Reshaping a minibinder for dihydroneopterin aldolase

A tryptophan on a strand is the landmark of this site on 7,8-dihydroneopterin aldolase, a folate-pathway enzyme from Terrabacteria-group bacteria. Beside it lie a short helix and a proline-rich loop. The binder has 64 residues and meets the site with two helices. All structures and outcomes here come from modelling, and none has been checked by experiment.

Target: MDCIHLTGIRGYGYTGFLPEEQALGQWFEVDVKLWLDLSKPAKTDNIEDTIDYRQIISLVQKLLKTSKFALVERLAGAIADGILEDSDGISQVQVILSKTAAPIPDFSGKISIELTRSKLQ

Starting binder: GLSEAEIEIMFTAKFKLLKENAEAFAKKDNELLGVDMTVEEEVELMEKTLEYNKKKMIEAAKAQ

Here is the predicted structure of the unmutated complex.
Amino acid sequence: MDCIHLTGIRGYGYTGFLPEEQALGQWFEVDVKLWLDLSKPAKTDNIEDTIDYRQIISLVQKLLKTSKFALVERLAGAIADGILEDSDGISQVQVILSKTAAPIPDFSGKISIELTRSKLQ
Amino acid sequence: GLSEAEIEIMFTAKFKLLKENAEAFAKKDNELLGVDMTVEEEVELMEKTLEYNKKKMIEAAKAQ
Repeated sequence: MDCIHLTGIRGYGYTGFLPEEQALGQWFEVDVKLWLDLSKPAKTDNIEDTIDYRQIISLVQKLLKTSKFALVERLAGAIADGILEDSDGISQVQVILSKTAAPIPDFSGKISIELTRSKLQ
Repeated sequence: GLSEAEIEIMFTAKFKLLKENAEAFAKKDNELLGVDMTVEEEVELMEKTLEYNKKKMIEAAKAQ
């Protein structure tokens, strides 16, 4: 199964459990893996034979900016579901959604959610 | 994307909102997280986090 990687998709959004996260927002970064068959566009060199990953990037950016969930897991799930719903050719998607940690003492790292969704048969 | 000037305006408003609601945010955080941090400690962390988010957004704007 062939794959397209879309990395470094960014958006400022208001998904969060804490009230200051909901009010002030935070920077989100998303990486996406898309599993699909690339054999035809690899042969034909025809843009109509592949997916429009620019539309997928725009969809992810919109979901980051406009969604207001309590949980980042729910946002990652919504991104995965939106991608699968928007494209018939994608059989599986992996979403890695990252945020800077909220006020956690002595922690300056990044929190990432990684989930994988497959299209229903 | 937003220009650096637009990002500065955006975050000026966010820092004002934080300042205006700092005590309420801190008290609710303690309740939700089951912790007993002082308001000053939580506000300092919130300010650092907001400054970090501003910095990341400016960095992204410059990479264009």

Each candidate is built from, and compared with, the working design, the best so far. Mutated residues always belong to the binder, and the residues they contact belong to the target.

Leu17, in the first helix, rests on target Ala23 and Leu24, while Tyr52, in the second, touches Thr100. What do Leu17→Trp and Tyr52→Asn do together?

Result: Predicted affinity holds steady, and neither is kept. The tryptophan retains only Leu24, and the asparagine shifts to Ala101, suggesting some latitude at both positions.

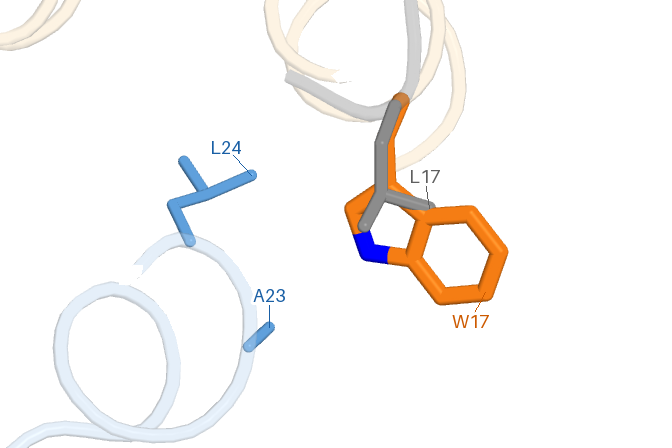
Leu17→Trp near target Ala23 and Leu24, with the old side chain gray, the new one orange and target residues blue. Each close-up shows one of several predicted models, with close polar atoms joined by dashes; the discussion ignores those that don't recur across predictions.

Next door, Leu18 also lies against target Leu24. How does Leu18→Arg fare?

Result: Predicted affinity falls sharply, and no reliable bound arrangement emerges. A charged group probably suits this hydrophobic contact poorly.

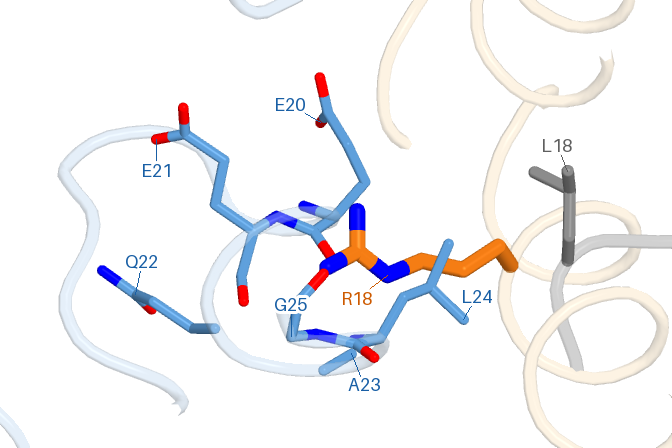
Leu18→Arg, overlaid on the working design's pose, near target Ala23 and Leu24.

Farther along that helix, Phe25 covers target Pro19, Glu20 and Ala23. What follows from Phe25→Arg?

Result: The candidate underperforms badly in silico, with no dependable placement. Arginine could in principle pair with Glu20, but that apparently cannot replace the ring's nonpolar surface.

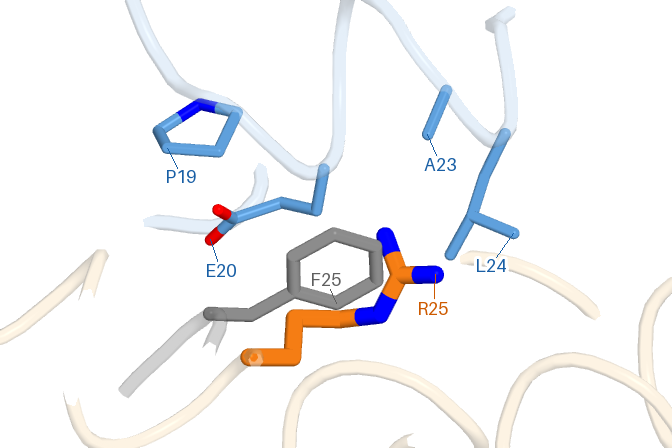
Phe25→Arg near target Pro19, Glu20 and Ala23.

Lys14, in the first helix, touches target Tyr12 and Leu24 and hydrogen-bonds to Tyr14 and the Leu24 backbone. Met57, in the second, contacts Tyr12 and Trp27. What about Lys14→Ala with Met57→Ala?

Result: The pair is predicted to diminish binding. Ala14 loses the hydrogen bonds and only grazes Leu24, while Ala57 keeps just Trp27. Either truncation could be responsible.

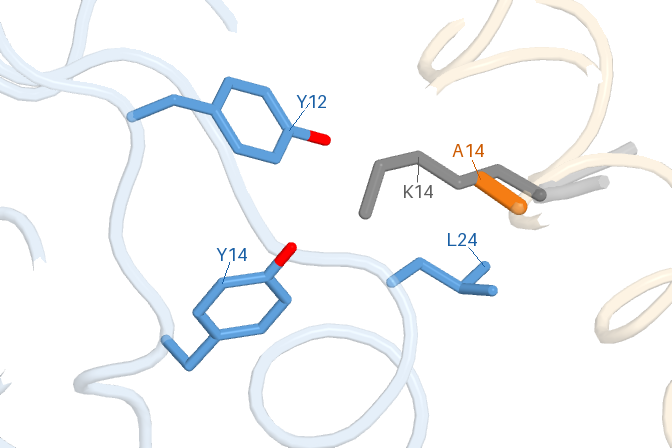
Lys14→Ala near target Tyr12, Tyr14 and Leu24.

Met46, in the second helix, leans on target Glu20. What does Met46→Arg bring?

Result: Predicted affinity falls, despite a salt bridge to Glu20 and a hydrogen bond to the Pro103 backbone. Binder Asn53 loses its side-chain bond to the Trp27 backbone, which may outweigh those gains.

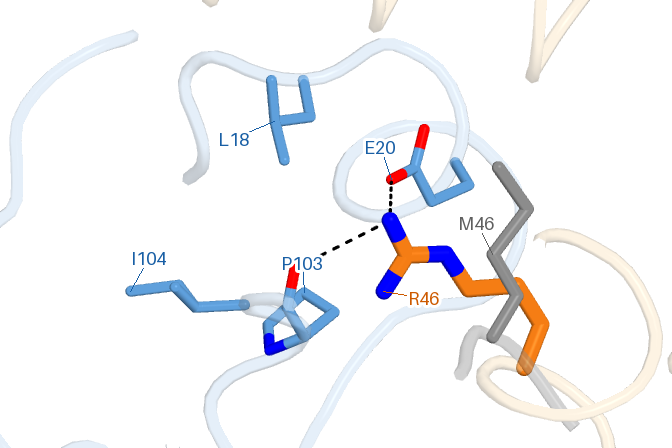
Met46→Arg near target Glu20 and Pro103.

That same Asn53, in the second helix, also touches target Tyr12 and Gln26. How does Asn53→His compare?

Result: It outperforms in silico and becomes the working design. Histidine keeps the hydrogen bond to the Trp27 backbone, gains another through its own backbone and packs against Trp27. A compact polar ring seems to suit this strand edge.

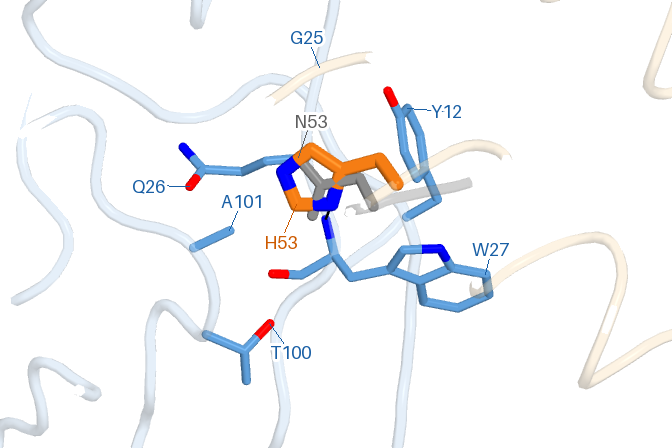
Asn53→His near target Tyr12, Gln26 and Trp27.

Asp29, in the first helix, touches target Leu18 and sits near the like-charged Glu20. Thr49, in the second, just brushes Ala101 and Pro103. What happens with Asp29→Ser and Thr49→Trp?

Result: Predicted affinity rises, and both are carried forward. Ser29 trades charge repulsion for a hydrogen bond to Glu20. Trp49 reaches Glu20, Glu21, Leu24 through Gln26 and Ala101 through Pro103, and hydrogen-bonds to the Ala101 backbone. It appears to fill a hollow between the target's helix and loop, though either mutation may account for the gain.

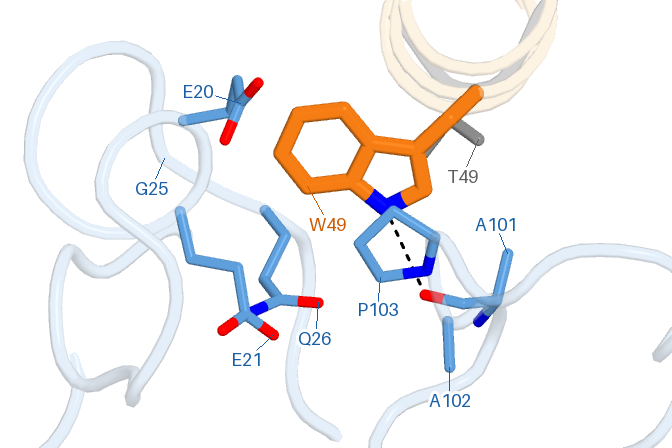
Thr49→Trp near target Glu20, Gln26, Ala101 and Pro103.

Val35, in the binder's loop, skims target Pro105, while His53 holds Gln26 and Trp27. Where do Val35→Met and His53→Gln lead?

Result: Predicted binding is essentially unchanged, so the working design stands. Met35 packs against Pro105, but binder Met37 loses that contact. Glutamine preserves both hydrogen bonds to Trp27, which may explain why it can stand in for histidine.

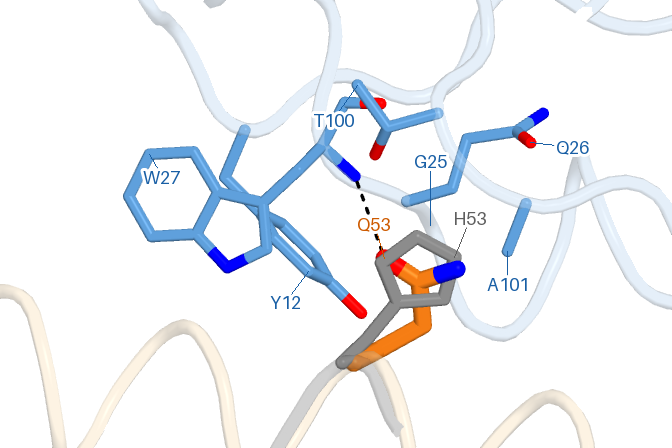
His53→Gln near target Gln26 and Trp27.

Lys14 bonds to target Tyr14 and Leu24, and Trp49 spans the target's helix and loop. What comes of Lys14→Ala with Trp49→Ile?

Result: Predicted affinity plunges, and the model finds no convincing complex. Isoleucine likely leaves the hollow underfilled, but the loss of lysine confounds that reading.

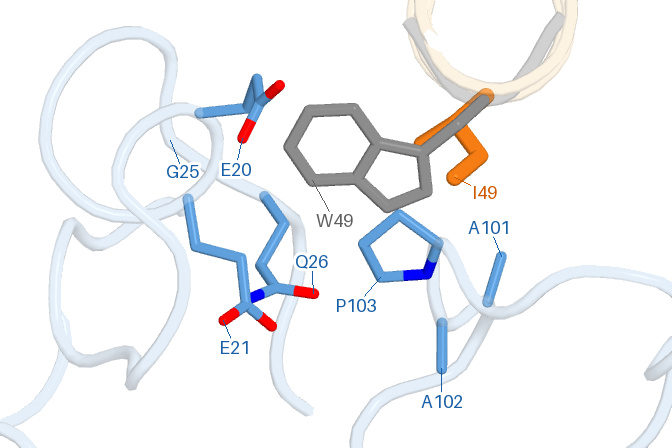
Trp49→Ile, overlaid on the working design's pose, near target Glu20, Gln26 and Pro103.

Leu33, late in the first helix, contacts target Leu18. How does Leu33→Asn do?

Result: It underperforms in silico. Asparagine makes only glancing contact with Leu18, Pro103 and Pro105, and this oily patch probably offers its amide little.

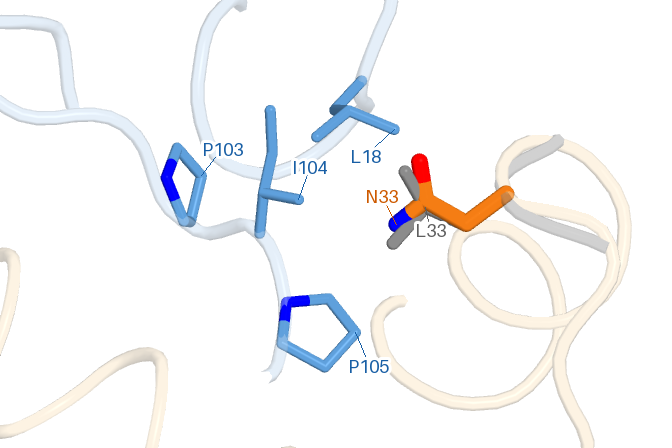
Leu33→Asn near target Leu18, Pro103 and Pro105.

His53 packs against target Gln26 and Trp27 and hydrogen-bonds to the latter. What does His53→Tyr change?

Result: The mutation is predicted to diminish binding greatly. Tyrosine adds contact with Tyr12 and bonds to the Ala101 backbone, but forfeits both hydrogen bonds to Trp27. Those bonds seem to matter more than extra bulk.

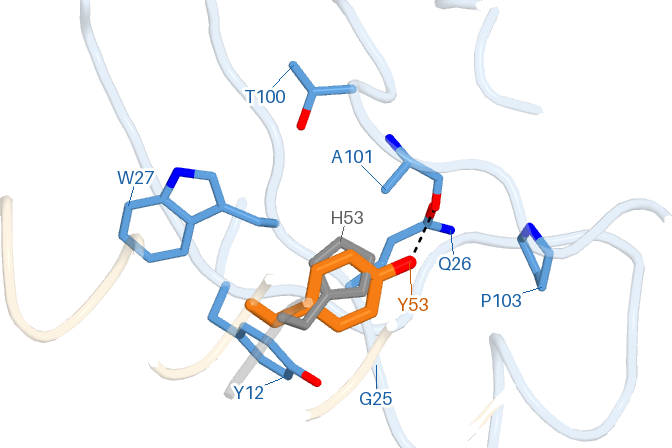
His53→Tyr near target Tyr12, Trp27 and Ala101.

Lys14 lies along target Tyr12, with hydrogen bonds to Tyr14 and Leu24. What does Lys14→Leu do alone?

Result: Predicted affinity falls steeply, leaving no trustworthy pose. Leucine offers a nonpolar surface but no amino group, so the lost hydrogen bonds are a likely cause.

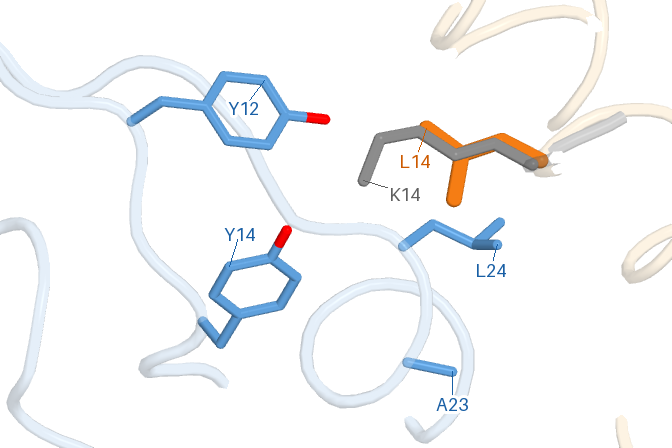
Lys14→Leu, overlaid on the working design's pose, near target Tyr12, Tyr14 and Leu24.

Phe25 now covers target Pro19 and Glu20, and His53 bonds to Trp27. What about Phe25→Arg with His53→Ile?

Result: This candidate underperforms severely in silico and cannot be placed reliably. Isoleucine's side chain cannot hydrogen-bond, but Phe25→Arg was very costly alone and may suffice as an explanation.

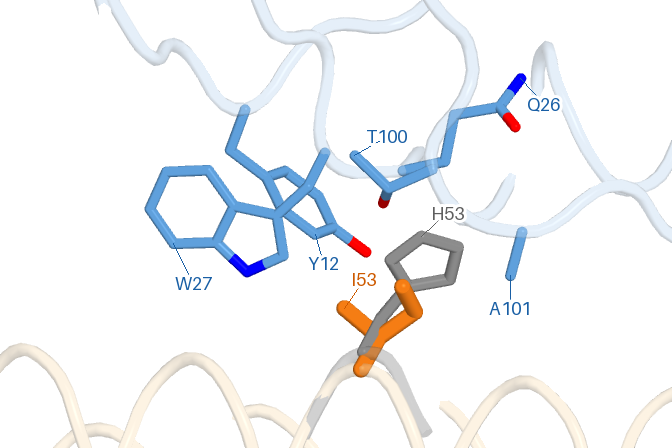
His53→Ile, overlaid on the working design's pose, near target Gln26 and Trp27.

Glu42, in the second helix, sits near the like-charged target Glu20. What is the effect of Glu42→Ile?

Result: Predicted affinity stays level, and the mutation is not kept. Isoleucine removes the charge but scarcely reaches Glu20, so the repulsion was probably minor.

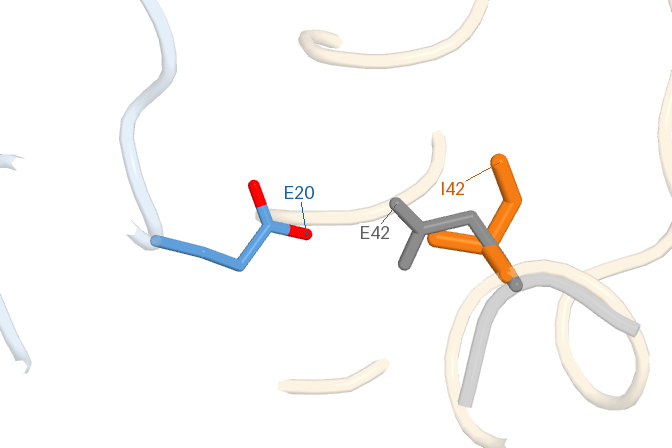
Glu42→Ile near target Glu20.

Lys14 and Met57 both touch target Tyr12, and Met57 also meets Trp27. How do Lys14→Arg and Met57→Gln fare?

Result: Predicted affinity drops heavily. Arginine reproduces the lysine's contacts, while glutamine keeps Trp27 but loses Tyr12. That lost packing may contribute, although the contacts hardly explain so large a fall.

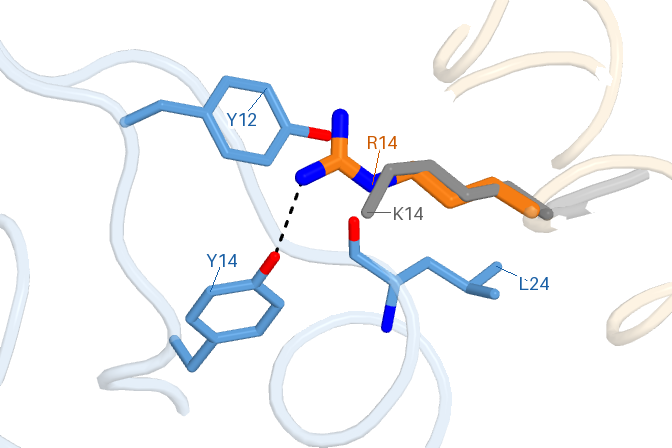
Lys14→Arg near target Tyr12, Tyr14 and Leu24.

Phe25 rests on target Pro19 and Glu20, and Tyr52 on Thr100 and Ala101. What follows from Phe25→Leu with Tyr52→Arg?

Result: Together they are predicted to diminish binding markedly. Leu25 keeps only Pro19. Arg52 bonds to the backbones of Ala102 and Phe107, while binder His53 loses one bond to Trp27. The smaller side chain at 25 is a plausible cause, but it is not tested alone.

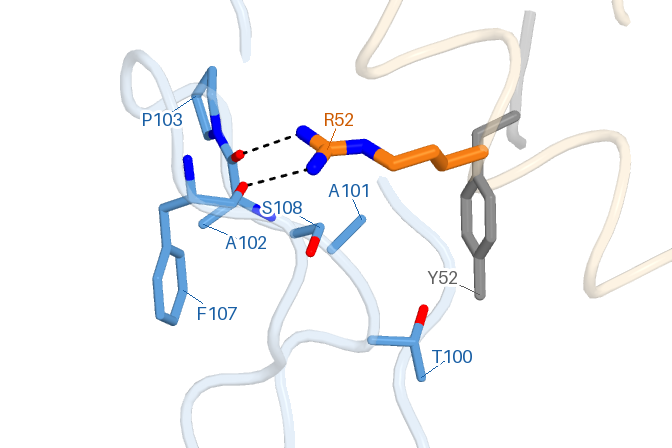
Tyr52→Arg near target Ala101, Ala102 and Phe107.

Phe11, in the first helix, shares target Tyr12 with the hydrogen-bonding Lys14. What do Phe11→Trp and Lys14→Leu yield?

Result: Predicted affinity collapses, with no credible bound arrangement. Lys14→Leu does this by itself, so little is learned about the tryptophan.

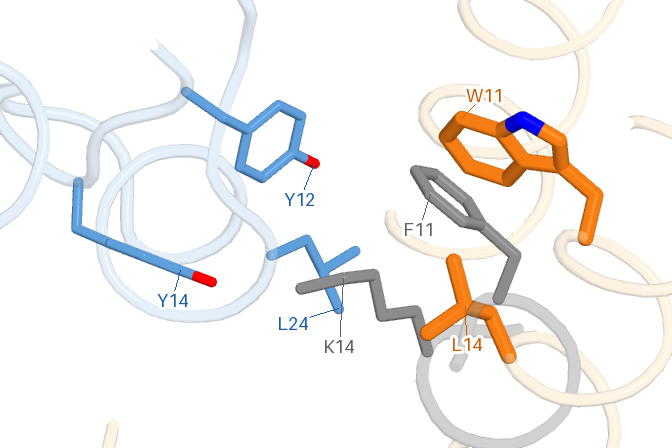
Lys14→Leu and Phe11→Trp near target Tyr12, Tyr14 and Leu24.

Met46 now touches target Glu20 and Pro103, while Tyr52 lies on Thr100 and Ala101. How do Met46→Tyr and Tyr52→His compare?

Result: The candidate ties in silico, and neither is adopted. Tyr46 keeps the methionine's partners, and His52 adds hydrogen bonds to Thr100, perhaps offset by small packing losses elsewhere.

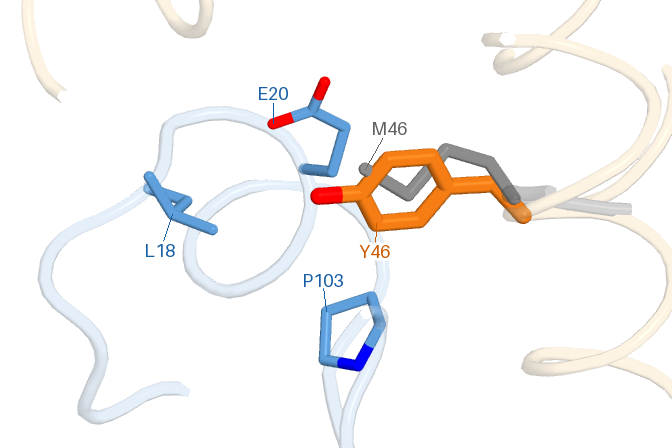
Met46→Tyr near target Glu20 and Pro103.

The best design overall carries Asp29→Ser, Thr49→Trp and Asn53→His. It far outperforms the starting binder in silico, and its interface is modelled with confidence.

Final binder: GLSEAEIEIMFTAKFKLLKENAEAFAKKSNELLGVDMTVEEEVELMEKWLEYHKKKMIEAAKAQ

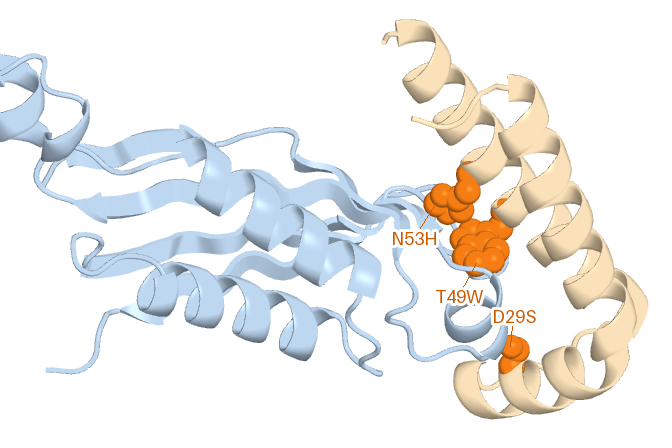
The final complex, with the target pale blue, the binder pale orange and side chains that differ from the start as orange spheres.

What, then, does this target want? The predictions favor lysine at binder position 14, bonding to target Tyr14 and the Leu24 backbone, and histidine, or perhaps glutamine, at 53, bonding to the Trp27 backbone. They favor tryptophan at 49, between the target's helix and proline-rich loop, together with a small neutral serine at 29, facing target Glu20.

Around these, the predictions favor nonpolar side chains in the binder: leucine at 18 against target Leu24, phenylalanine at 25 over Pro19, leucine at 33 against Leu18, and probably methionine at 57 against Tyr12 and Trp27. Binder positions 17, 35, 42 and 52 look more permissive. The changes to avoid are arginine at 18, 25 or 46, asparagine at 33, leucine at 14 and tyrosine at 53. In these models, a new salt bridge or hydrogen bond is no guarantee of tighter binding when it disturbs the bonds to target Trp27.